Client: The target is nitrogen regulatory protein P-II from Pirellulaceae: MFTTKNARRVTIVMDAALKGFMLEKLSELGVRSYSFMNCHGQGHHAVTGDLYNGDDLLRLEIVTTTEIGAKILDWIHAAQFAQLSQYALFAYADHVEVDERDQSFRAAQ

The starting antibody Fv is: VH: QVQLQQSGAELAKPGASVNLSCKASGYTFTRYFIHWVKQRPGQGLEWIGYINANNGRISYNQQFKDKATLTADKSSSTAYMQLSRLTYEDSSVYYCARRNVFPDERYNMLDVWGTGTTVTVSS VL: DVLMTQIPLSLPVSLGDQASISCRSSQNVQLDELLQSLEWYLQKPGQSPKLLIYKISNRYSGVPDRFSGSGSGTDFTLKISRVEAEDLGVYYCFQSFQEPFTFGSGTKLEIK

Backbone model:
Amino acid sequence: MFTTKNARRVTIVMDAALKGFMLEKLSELGVRSYSFMNCHGQGHHAVTGDLYNGDDLLRLEIVTTTEIGAKILDWIHAAQFAQLSQYALFAYADHVEVDERDQSFRAAQ
Amino acid sequence: QVQLQQSGAELAKPGASVNLSCKASGYTFTRYFIHWVKQRPGQGLEWIGYINANNGRISYNQQFKDKATLTADKSSSTAYMQLSRLTYEDSSVYYCARRNVFPDERYNMLDVWGTGTTVTVSS
Amino acid sequence: DVLMTQIPLSLPVSLGDQASISCRSSQNVQLDELLQSLEWYLQKPGQSPKLLIYKISNRYSGVPDRFSGSGSGTDFTLKISRVEAEDLGVYYCFQSFQEPFTFGSGTKLEIK
């Protein structure tokens, strides 16, 4: 039988202008592995309720520890009420199970 | 070579509107927010708002939300601010300034300012 | 709104003096090392403001090393180690951390 452990999948949909900045912040938080894709969409800014129209959006996915996942969400939510309120930015997380032996999402040492 | 050239002085009567322009040259206009700042004679600086030159997203200081209207024209690399329902309190110098849309730690500041446009409201 | 309080409002000096200008925000304008949105601008008479310091302590290109910025959280300082005639004018701190963005009231650096 396969042995699993709990992890956090964080999903970030954001203005493409944030890519470099966000990847730098994620590295500081110990994120080692992620994927992203271009996407299009429409939504409302979490803080202002303003409509945004995203021709240049990115969807970023991170599977990481529950501790790092919480740090990512806490930081994004604080930043949304600060300077990043100028950008389309949306984030959430799921609880997921991963193989207990998987090293790809360990925090950077 | 990076410049923000602002339109010339405006003289207007109370109740009128004026349009101020801020023409960008020497850089990629759509990579920057354009911010607008008010300075009354002998007074400090007040932030009015910004417009994203690429996607047109706008934010206003609440104090100016019913006074100022921001627009941008990509084809002419020009940002505009209309001031409406002018009063004597609107007599000021108005600056535009740019801020990079990429929040890299080196670029998140108002690095280039226009020369300012003086608006005088008198009867 | 974040209130930015500058002290002093007027700072008379002799050329060659050290000068120190204080800026205090009513709320934290720093989240971490990446989001530090406190800047200093100089406006000389008849001119547009010019950037001196960004992210609390980084000198903008071309700014002499006699200018230094420091501080964290809510308390910030601009220092000029040896004032020169070209340094005279009004200094503003500025927070671009939380909208509405706000300037300090200004500090006029002038000759005694």
């Amino acid at each position: 039988m396969f042995t699993t452990k709990n992890a956090r999948r964080v999903t970030i949909v954001m203005d493409a202008a944030l890519k470099g900045f966000m990847l730098e912040k994620l590295s500081e938080l110990g994120v080692r592995s992620y994927s992203f894709m271009n996407c299009h969409g429409q939504g409302h800014h979490a803080v202002t309720g303003d409509l945004y129209n995203g021709d240049d959006l990115l969807r970023l996915e991170i599977v990481t520890t529950t501790e790092i996942g919480a740090k990512i969400l806490d930081w994004i939510h604080a930043a949304q009420f600060a300077q990043l309120s100028q950008y389309a930015l949306f984030a959430y997380a799921d609880h997921v199970e991963v193989d207990e032996r998987d090293q790809s999402f360990r925090a950077a040492q | 070579q990076v410049q923000l050239q602002q339109s010339g002085a405006e003289l207007a009567k109370p109740g009128a509107s004026v349009n101020l322009s801020c023409k960008a040259s020497g850089y990629t206009f759509t990579r920057y927010f354009i911010h607008w700042v008010k300075q009354r004679p002998g007074q400090g600086l007040e932030w009015i708002g910004y417009i994203n030159a690429n996607n047109g997203r706008i934010s206003y200081n609440q104090q100016f939300k019913d006074k100022a209207t921001l627009t941008a024209d990509k084809s002419s690399s020009t940002a505009y601010m209309q001031l409406s329902r002018l009063t004597y309190e609107d007599s000021s110098v108005y600056y535009c300034a740019r801020r990079n849309v990429f929040p890299d730690e080196r670029y998140n500041m108002l690095d280039v300012w226009g020369t300012g446009t003086t608006v005088t409201v008198s009867s | 709104d974040v209130l930015m309080t500058q002290i002093p409002l007027s700072l008379p000096v002799s050329l060659g003096d050290q000068a120190s200008i204080s800026c205090r925000s009513s709320q934290n304008v720093q989240l971490d090392e990446l989001l530090q949105s406190l800047e200093w601008y100089l406006q000389k008479p008849g001119q547009s403001p010019k950037l001196l310091i960004y992210k609390i302590s980084n000198r903008y290109s071309g700014v002499p090393d006699r200018f230094s910025g420091s501080g964290s959280g809510t308390d910030f300082t601009l220092k000029i180690s040896r004032v020169e005639a070209e340094d005279l004018g009004v200094y503003y701190c500025f927070q671009s951390f939380q909208e509405p963005f706000t300037f300090g009231s200004g500090t006029k650096l002038e000759i005694k």

Consultant: All structures and outcomes here are computed predictions, with no experimental check.

Client: Numbering sequentially along the heavy chain (HC) and light chain (LC), what does HC N100->S do in CDR-H3?

Consultant: It scores above the start and is carried forward. Either side chain only grazes target Y87, but nearby HC D104 now rests against target G20 and F21. The smaller serine may help indirectly by letting the loop settle.

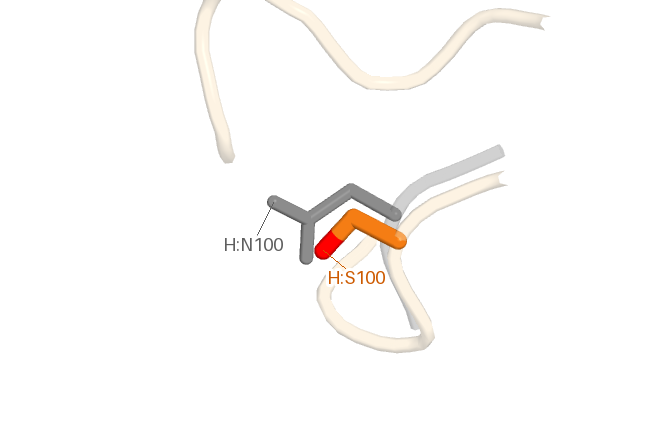
HC N100->S, with no target residue near enough to draw; close-ups show old side chains in gray, new ones in orange and target residues in blue. In every panel, a dashed line is a polar contact in that particular model; the text follows the consensus of the predictions, so the two can differ.

Client: What about HC P103->A in CDR-H3 with LC F97->Y in CDR-L3?

Consultant: The pair scores far below the best design so far. Proline nestles against target L18, F21 and Y87, whereas alanine makes only a backbone hydrogen bond to target A17. The pose shifts, and neighboring CDR-H3 contacts disappear while others form elsewhere. LC 97 keeps its contacts with target A82 and Q83. Losing the rigid, hydrophobic proline is the likelier cause, though neither substitution is tried alone.

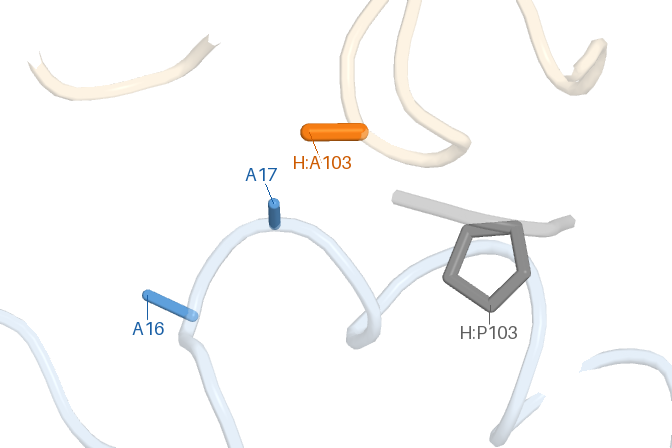
HC P103->A with target A16 and A17, the old binder overlaid on the new pose.

Client: And HC R57->L in CDR-H2?

Consultant: Predicted binding is reduced. Arginine lies against target H45 and Q86 and hydrogen-bonds to H45 and the S85 backbone. Leucine touches target H45 and Y87 but can make neither bond, which probably explains the drop.

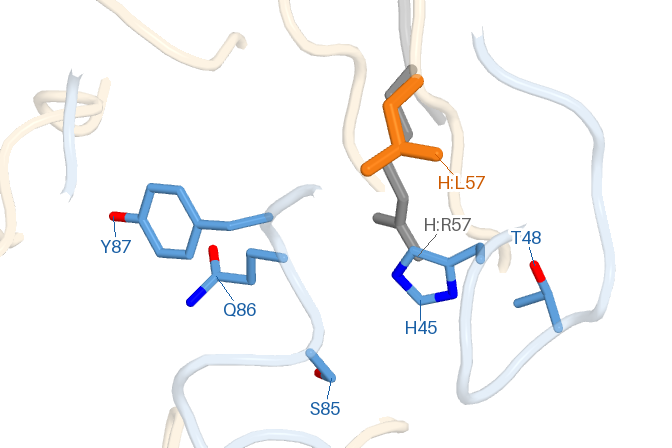
HC R57->L with target H45, T48, S85, Q86 and Y87.

Client: How does HC R57->K compare?

Consultant: Predicted binding is essentially unchanged, so arginine stays. Lysine keeps the packing and the hydrogen bond to target H45, losing only the bond to S85. A long, positive hydrogen-bond donor that reaches H45 seems sufficient.

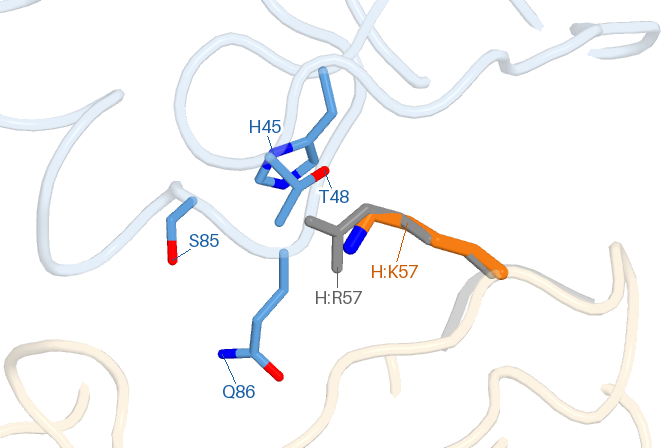
HC R57->K with target H45, T48, S85 and Q86.

Client: What happens with HC F102->H in CDR-H3?

Consultant: It scores below the best design so far. Both rings sit against target A17, so the contacts alone don't explain it. The smaller, more polar histidine may be a poorer partner for alanine's methyl group.

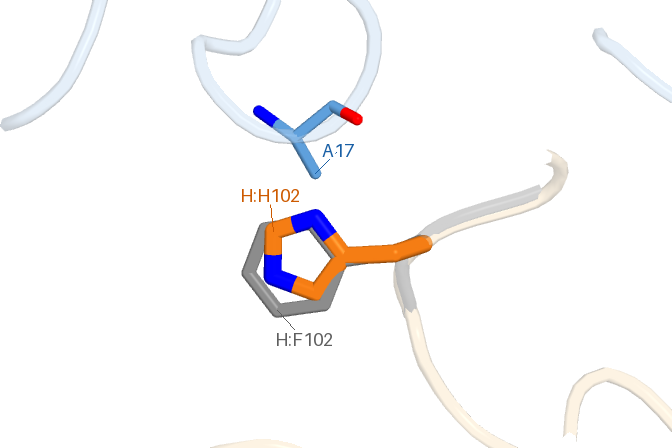
HC F102->H with target A17.

Client: Suppose CDR-L3 takes both LC F97->L and LC F101->L?

Consultant: Predicted binding is greatly reduced. LC L97 still touches target A82 and keeps the backbone bond to Q83, but LC L101 loses phenylalanine's contact with target Q86. LC L31 also comes away from target W75. Leucine may be too short at LC 101, although this step cannot separate the two substitutions.

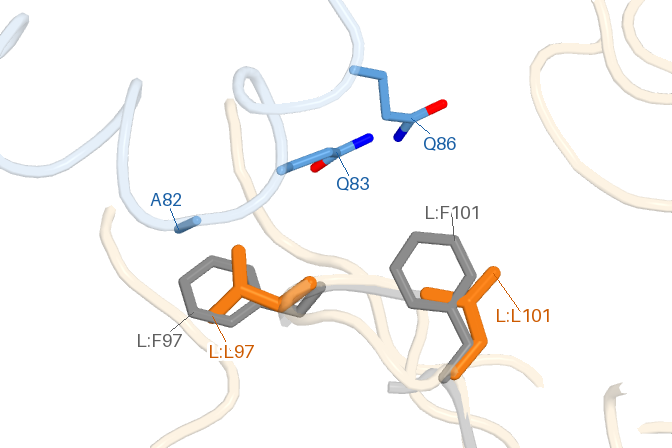
LC F97->L and LC F101->L with target A82, Q83 and Q86.

Client: What does HC F33->Y do in CDR-H1?

Consultant: This scores below the best design so far. Phenylalanine lies against target Q86 and Y87; tyrosine trades that packing for a hydrogen bond to the Q86 backbone. The new bond apparently fails to make up for the lost fit.

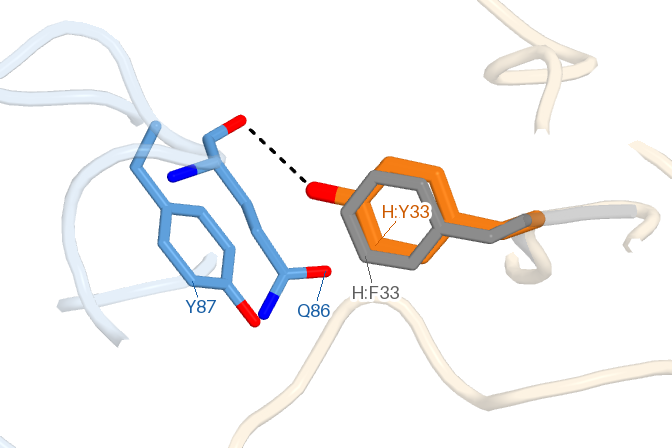
HC F33->Y with target Q86 and Y87.

Client: And HC V101->I in CDR-H3?

Consultant: Predicted binding is improved, and isoleucine is kept. Like valine, it touches target A17 and hydrogen-bonds through its backbone to target Y87. With the same partners, the gain may come from the extra carbon filling the space beside A17.

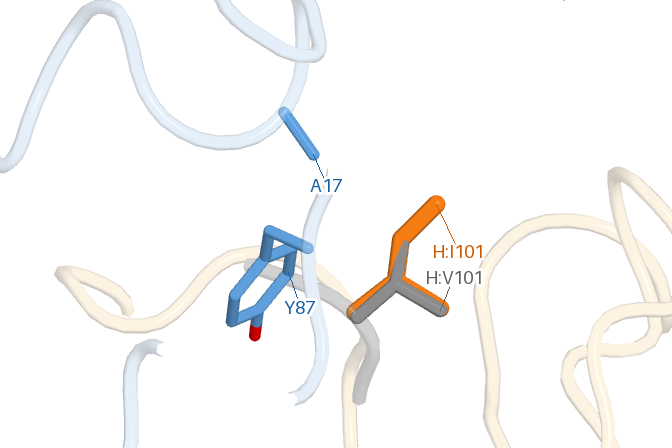
HC V101->I with target A17 and Y87.

Client: How about HC N54->R in CDR-H2 with LC Q36->K in CDR-L1?

Consultant: Together they score above the best design so far, and both are carried forward. Asparagine only brushes target D56, while arginine forms salt bridges with target D15 and D56. LC 36 has no stable contact before or after. Meanwhile, LC L34 leaves target E28, and LC D32 sits near that like charge. The salt bridges plausibly drive the gain, but arginine is never tried alone.

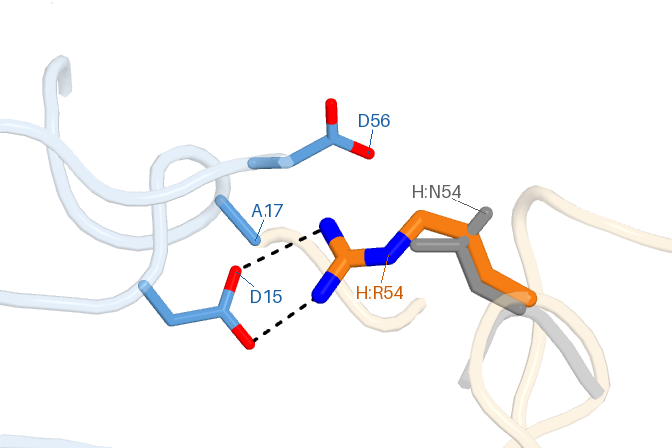
HC N54->R with target D15, A17 and D56.

Client: What does HC F102->Y give?

Consultant: Predicted binding is about the same, so phenylalanine stays. Tyrosine also rests on target A17. Elsewhere, LC L34 regains target E28 and LC D32 is no longer close to it, without net benefit. Given the histidine result, a six-membered aromatic ring seems to suit HC 102.

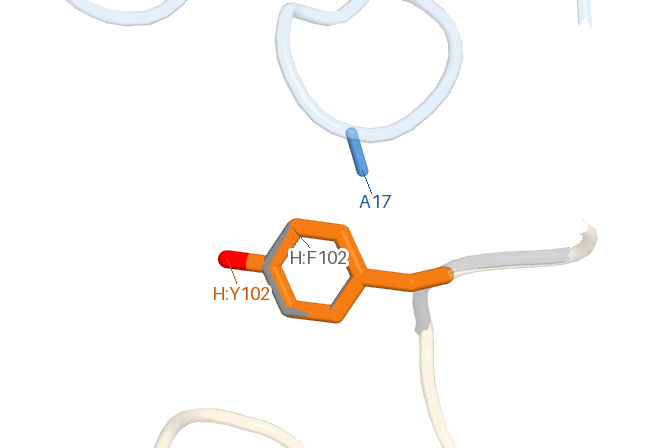
HC F102->Y with target A17.

Client: And HC F102->Y combined with HC I58->L in CDR-H2?

Consultant: The pair scores level with the best design so far and is not kept. The ring again meets target A17, while HC 58 goes from no stable contact to skimming target D50, probably too lightly to matter.

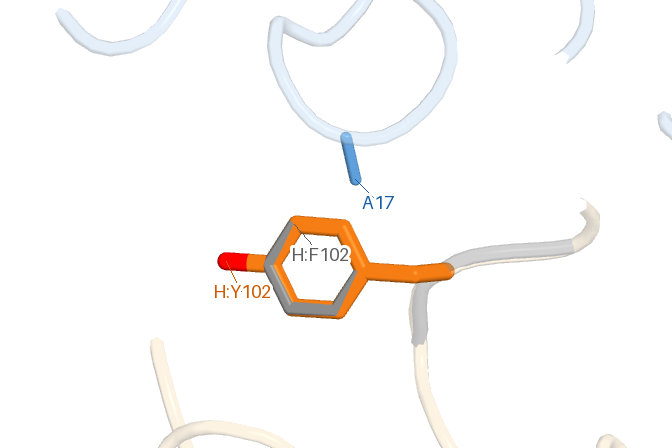
HC F102->Y, from the paired substitution, with target A17.

Client: What if HC I58->L is paired with LC Q98->K in CDR-L3?

Consultant: Predicted binding is effectively unchanged, and neither is adopted. HC L58 skims target D50, and LC 98 only grazes target F81 as glutamine or lysine. HC R57 regains a hydrogen bond to the target S85 backbone, with no evident benefit.

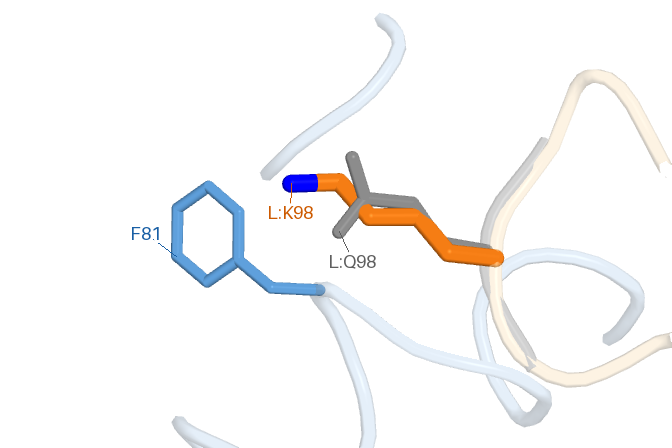
LC Q98->K with target F81.

Client: How does LC D32->S fare in CDR-L1?

Consultant: It scores below the best design so far. Aspartate makes a salt bridge with target K25 and a hydrogen bond to W75; serine hardly reaches either. LC L35 also loses target A79. Those losses seem to outweigh any relief from removing a negative charge near target E28.

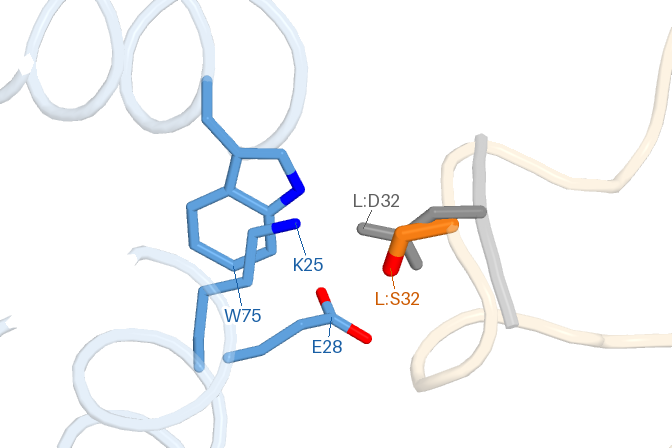
LC D32->S with target K25, E28 and W75.

Client: What about HC I58->L by itself?

Consultant: It scores about the same, so isoleucine stays. Neither isomer makes a lasting target contact here, which suggests a position outside the working interface.

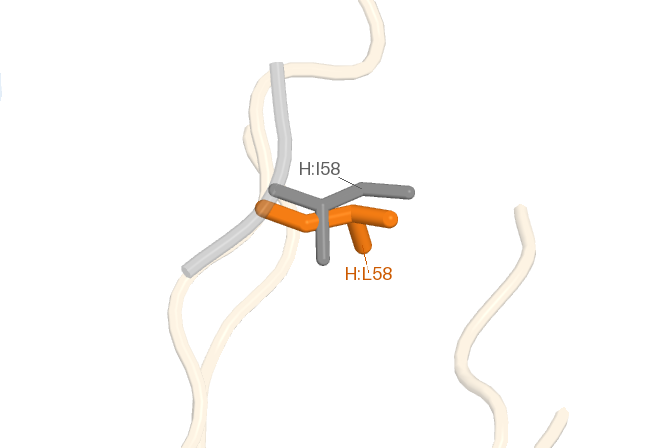
HC I58->L, with no target residue near enough to draw.

Client: And LC Q98->K alone?

Consultant: Predicted binding is again about unchanged, and glutamine stays. Both side chains just brush target F81, and the added charge finds no partner.

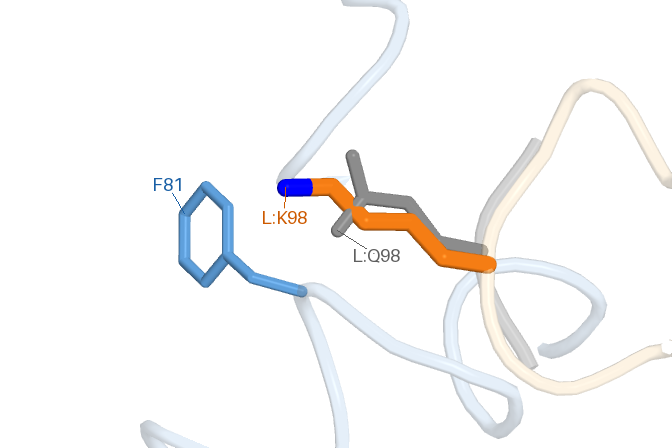
LC Q98->K with target F81.

Client: What does LC S37->T do in CDR-L1?

Consultant: It scores on a par with the best design so far, which keeps serine. The hydrogen bond to target Q83 gives way to packing against the same residue, apparently an even trade.

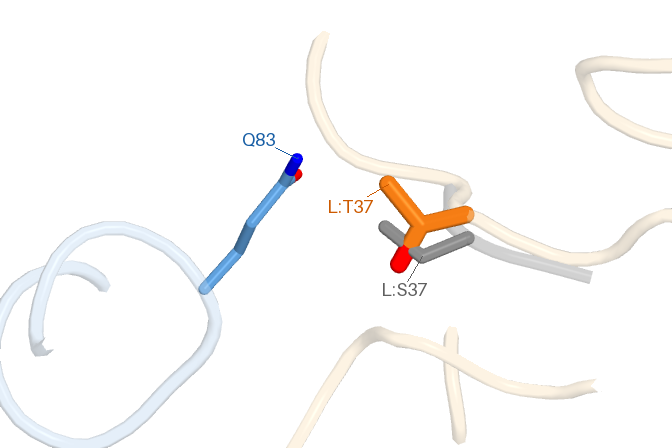
LC S37->T with target Q83.

Client: And LC D32->Y?

Consultant: Predicted binding is reduced. Tyrosine leans on target W75 but gives up the hydrogen bond to it and the K25 salt bridge. LC L31, L34 and L35 lose target W75, K25 and A79 respectively, though LC E99 gains a hydrogen bond to target S85. Since serine also scores below aspartate, the carboxylate probably anchors this loop.

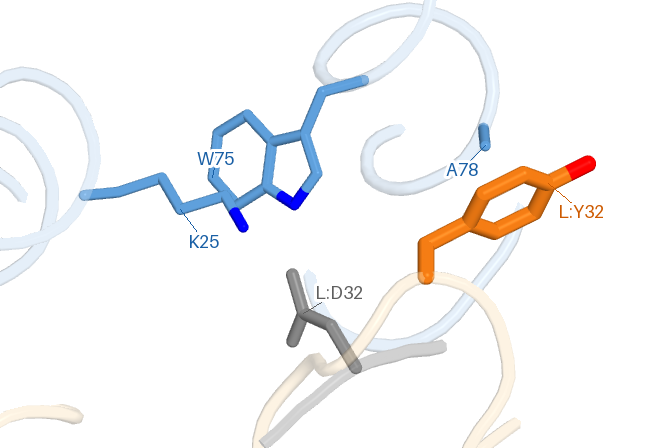
LC D32->Y with target K25, W75 and A78.

Client: Which design comes out best overall?

Consultant: The one carrying HC N54->R, HC N100->S, HC V101->I and LC Q36->K. It scores far above the start, and its predicted interface has moderate confidence.

Its sequence is: VH: QVQLQQSGAELAKPGASVNLSCKASGYTFTRYFIHWVKQRPGQGLEWIGYINARNGRISYNQQFKDKATLTADKSSSTAYMQLSRLTYEDSSVYYCARRSIFPDERYNMLDVWGTGTTVTVSS VL: DVLMTQIPLSLPVSLGDQASISCRSSQNVQLDELLKSLEWYLQKPGQSPKLLIYKISNRYSGVPDRFSGSGSGTDFTLKISRVEAEDLGVYYCFQSFQEPFTFGSGTKLEIK

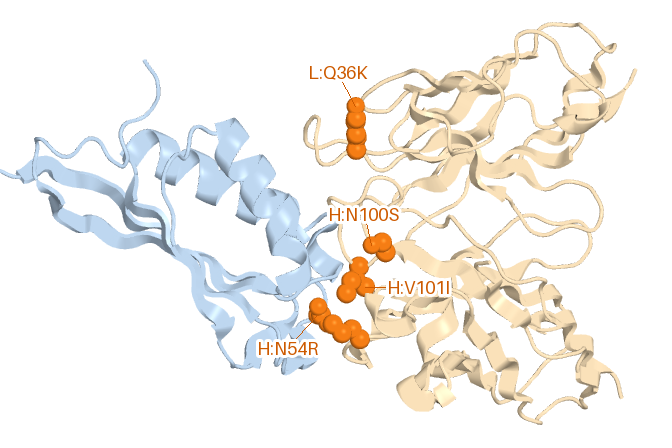
The final complex, with the target pale blue, the binder pale orange and side chains that differ from the start as orange spheres.

Client: So what does this target want from a binder?

Consultant: The predictions favor hydrophobic packing flanked by well-placed charges. In CDR-H3, that means isoleucine at HC 101 and phenylalanine or tyrosine at HC 102 against target A17, with serine at HC 100 and probably proline at HC 103 against target L18, F21 and Y87. Phenylalanines at HC 33, LC 97 and LC 101 cover the target's A82 to Y87 stretch, while LC L31, L34 and L35 lie on the helices bearing target F21 and W75.

For polar contacts, they favor aspartate at LC 32 facing target K25 and W75, arginine or lysine at HC 57 reaching target H45, and probably arginine at HC 54 between target D15 and D56. LC 37 accepts serine or threonine, and the substitutions at HC 58 and LC 98 make little difference.

They disfavor leucine at HC 57, serine or tyrosine at LC 32, histidine at HC 102 and tyrosine at HC 33. The largest predicted losses come from pairs: HC P103->A with LC F97->Y, and leucines replacing both CDR-L3 phenylalanines.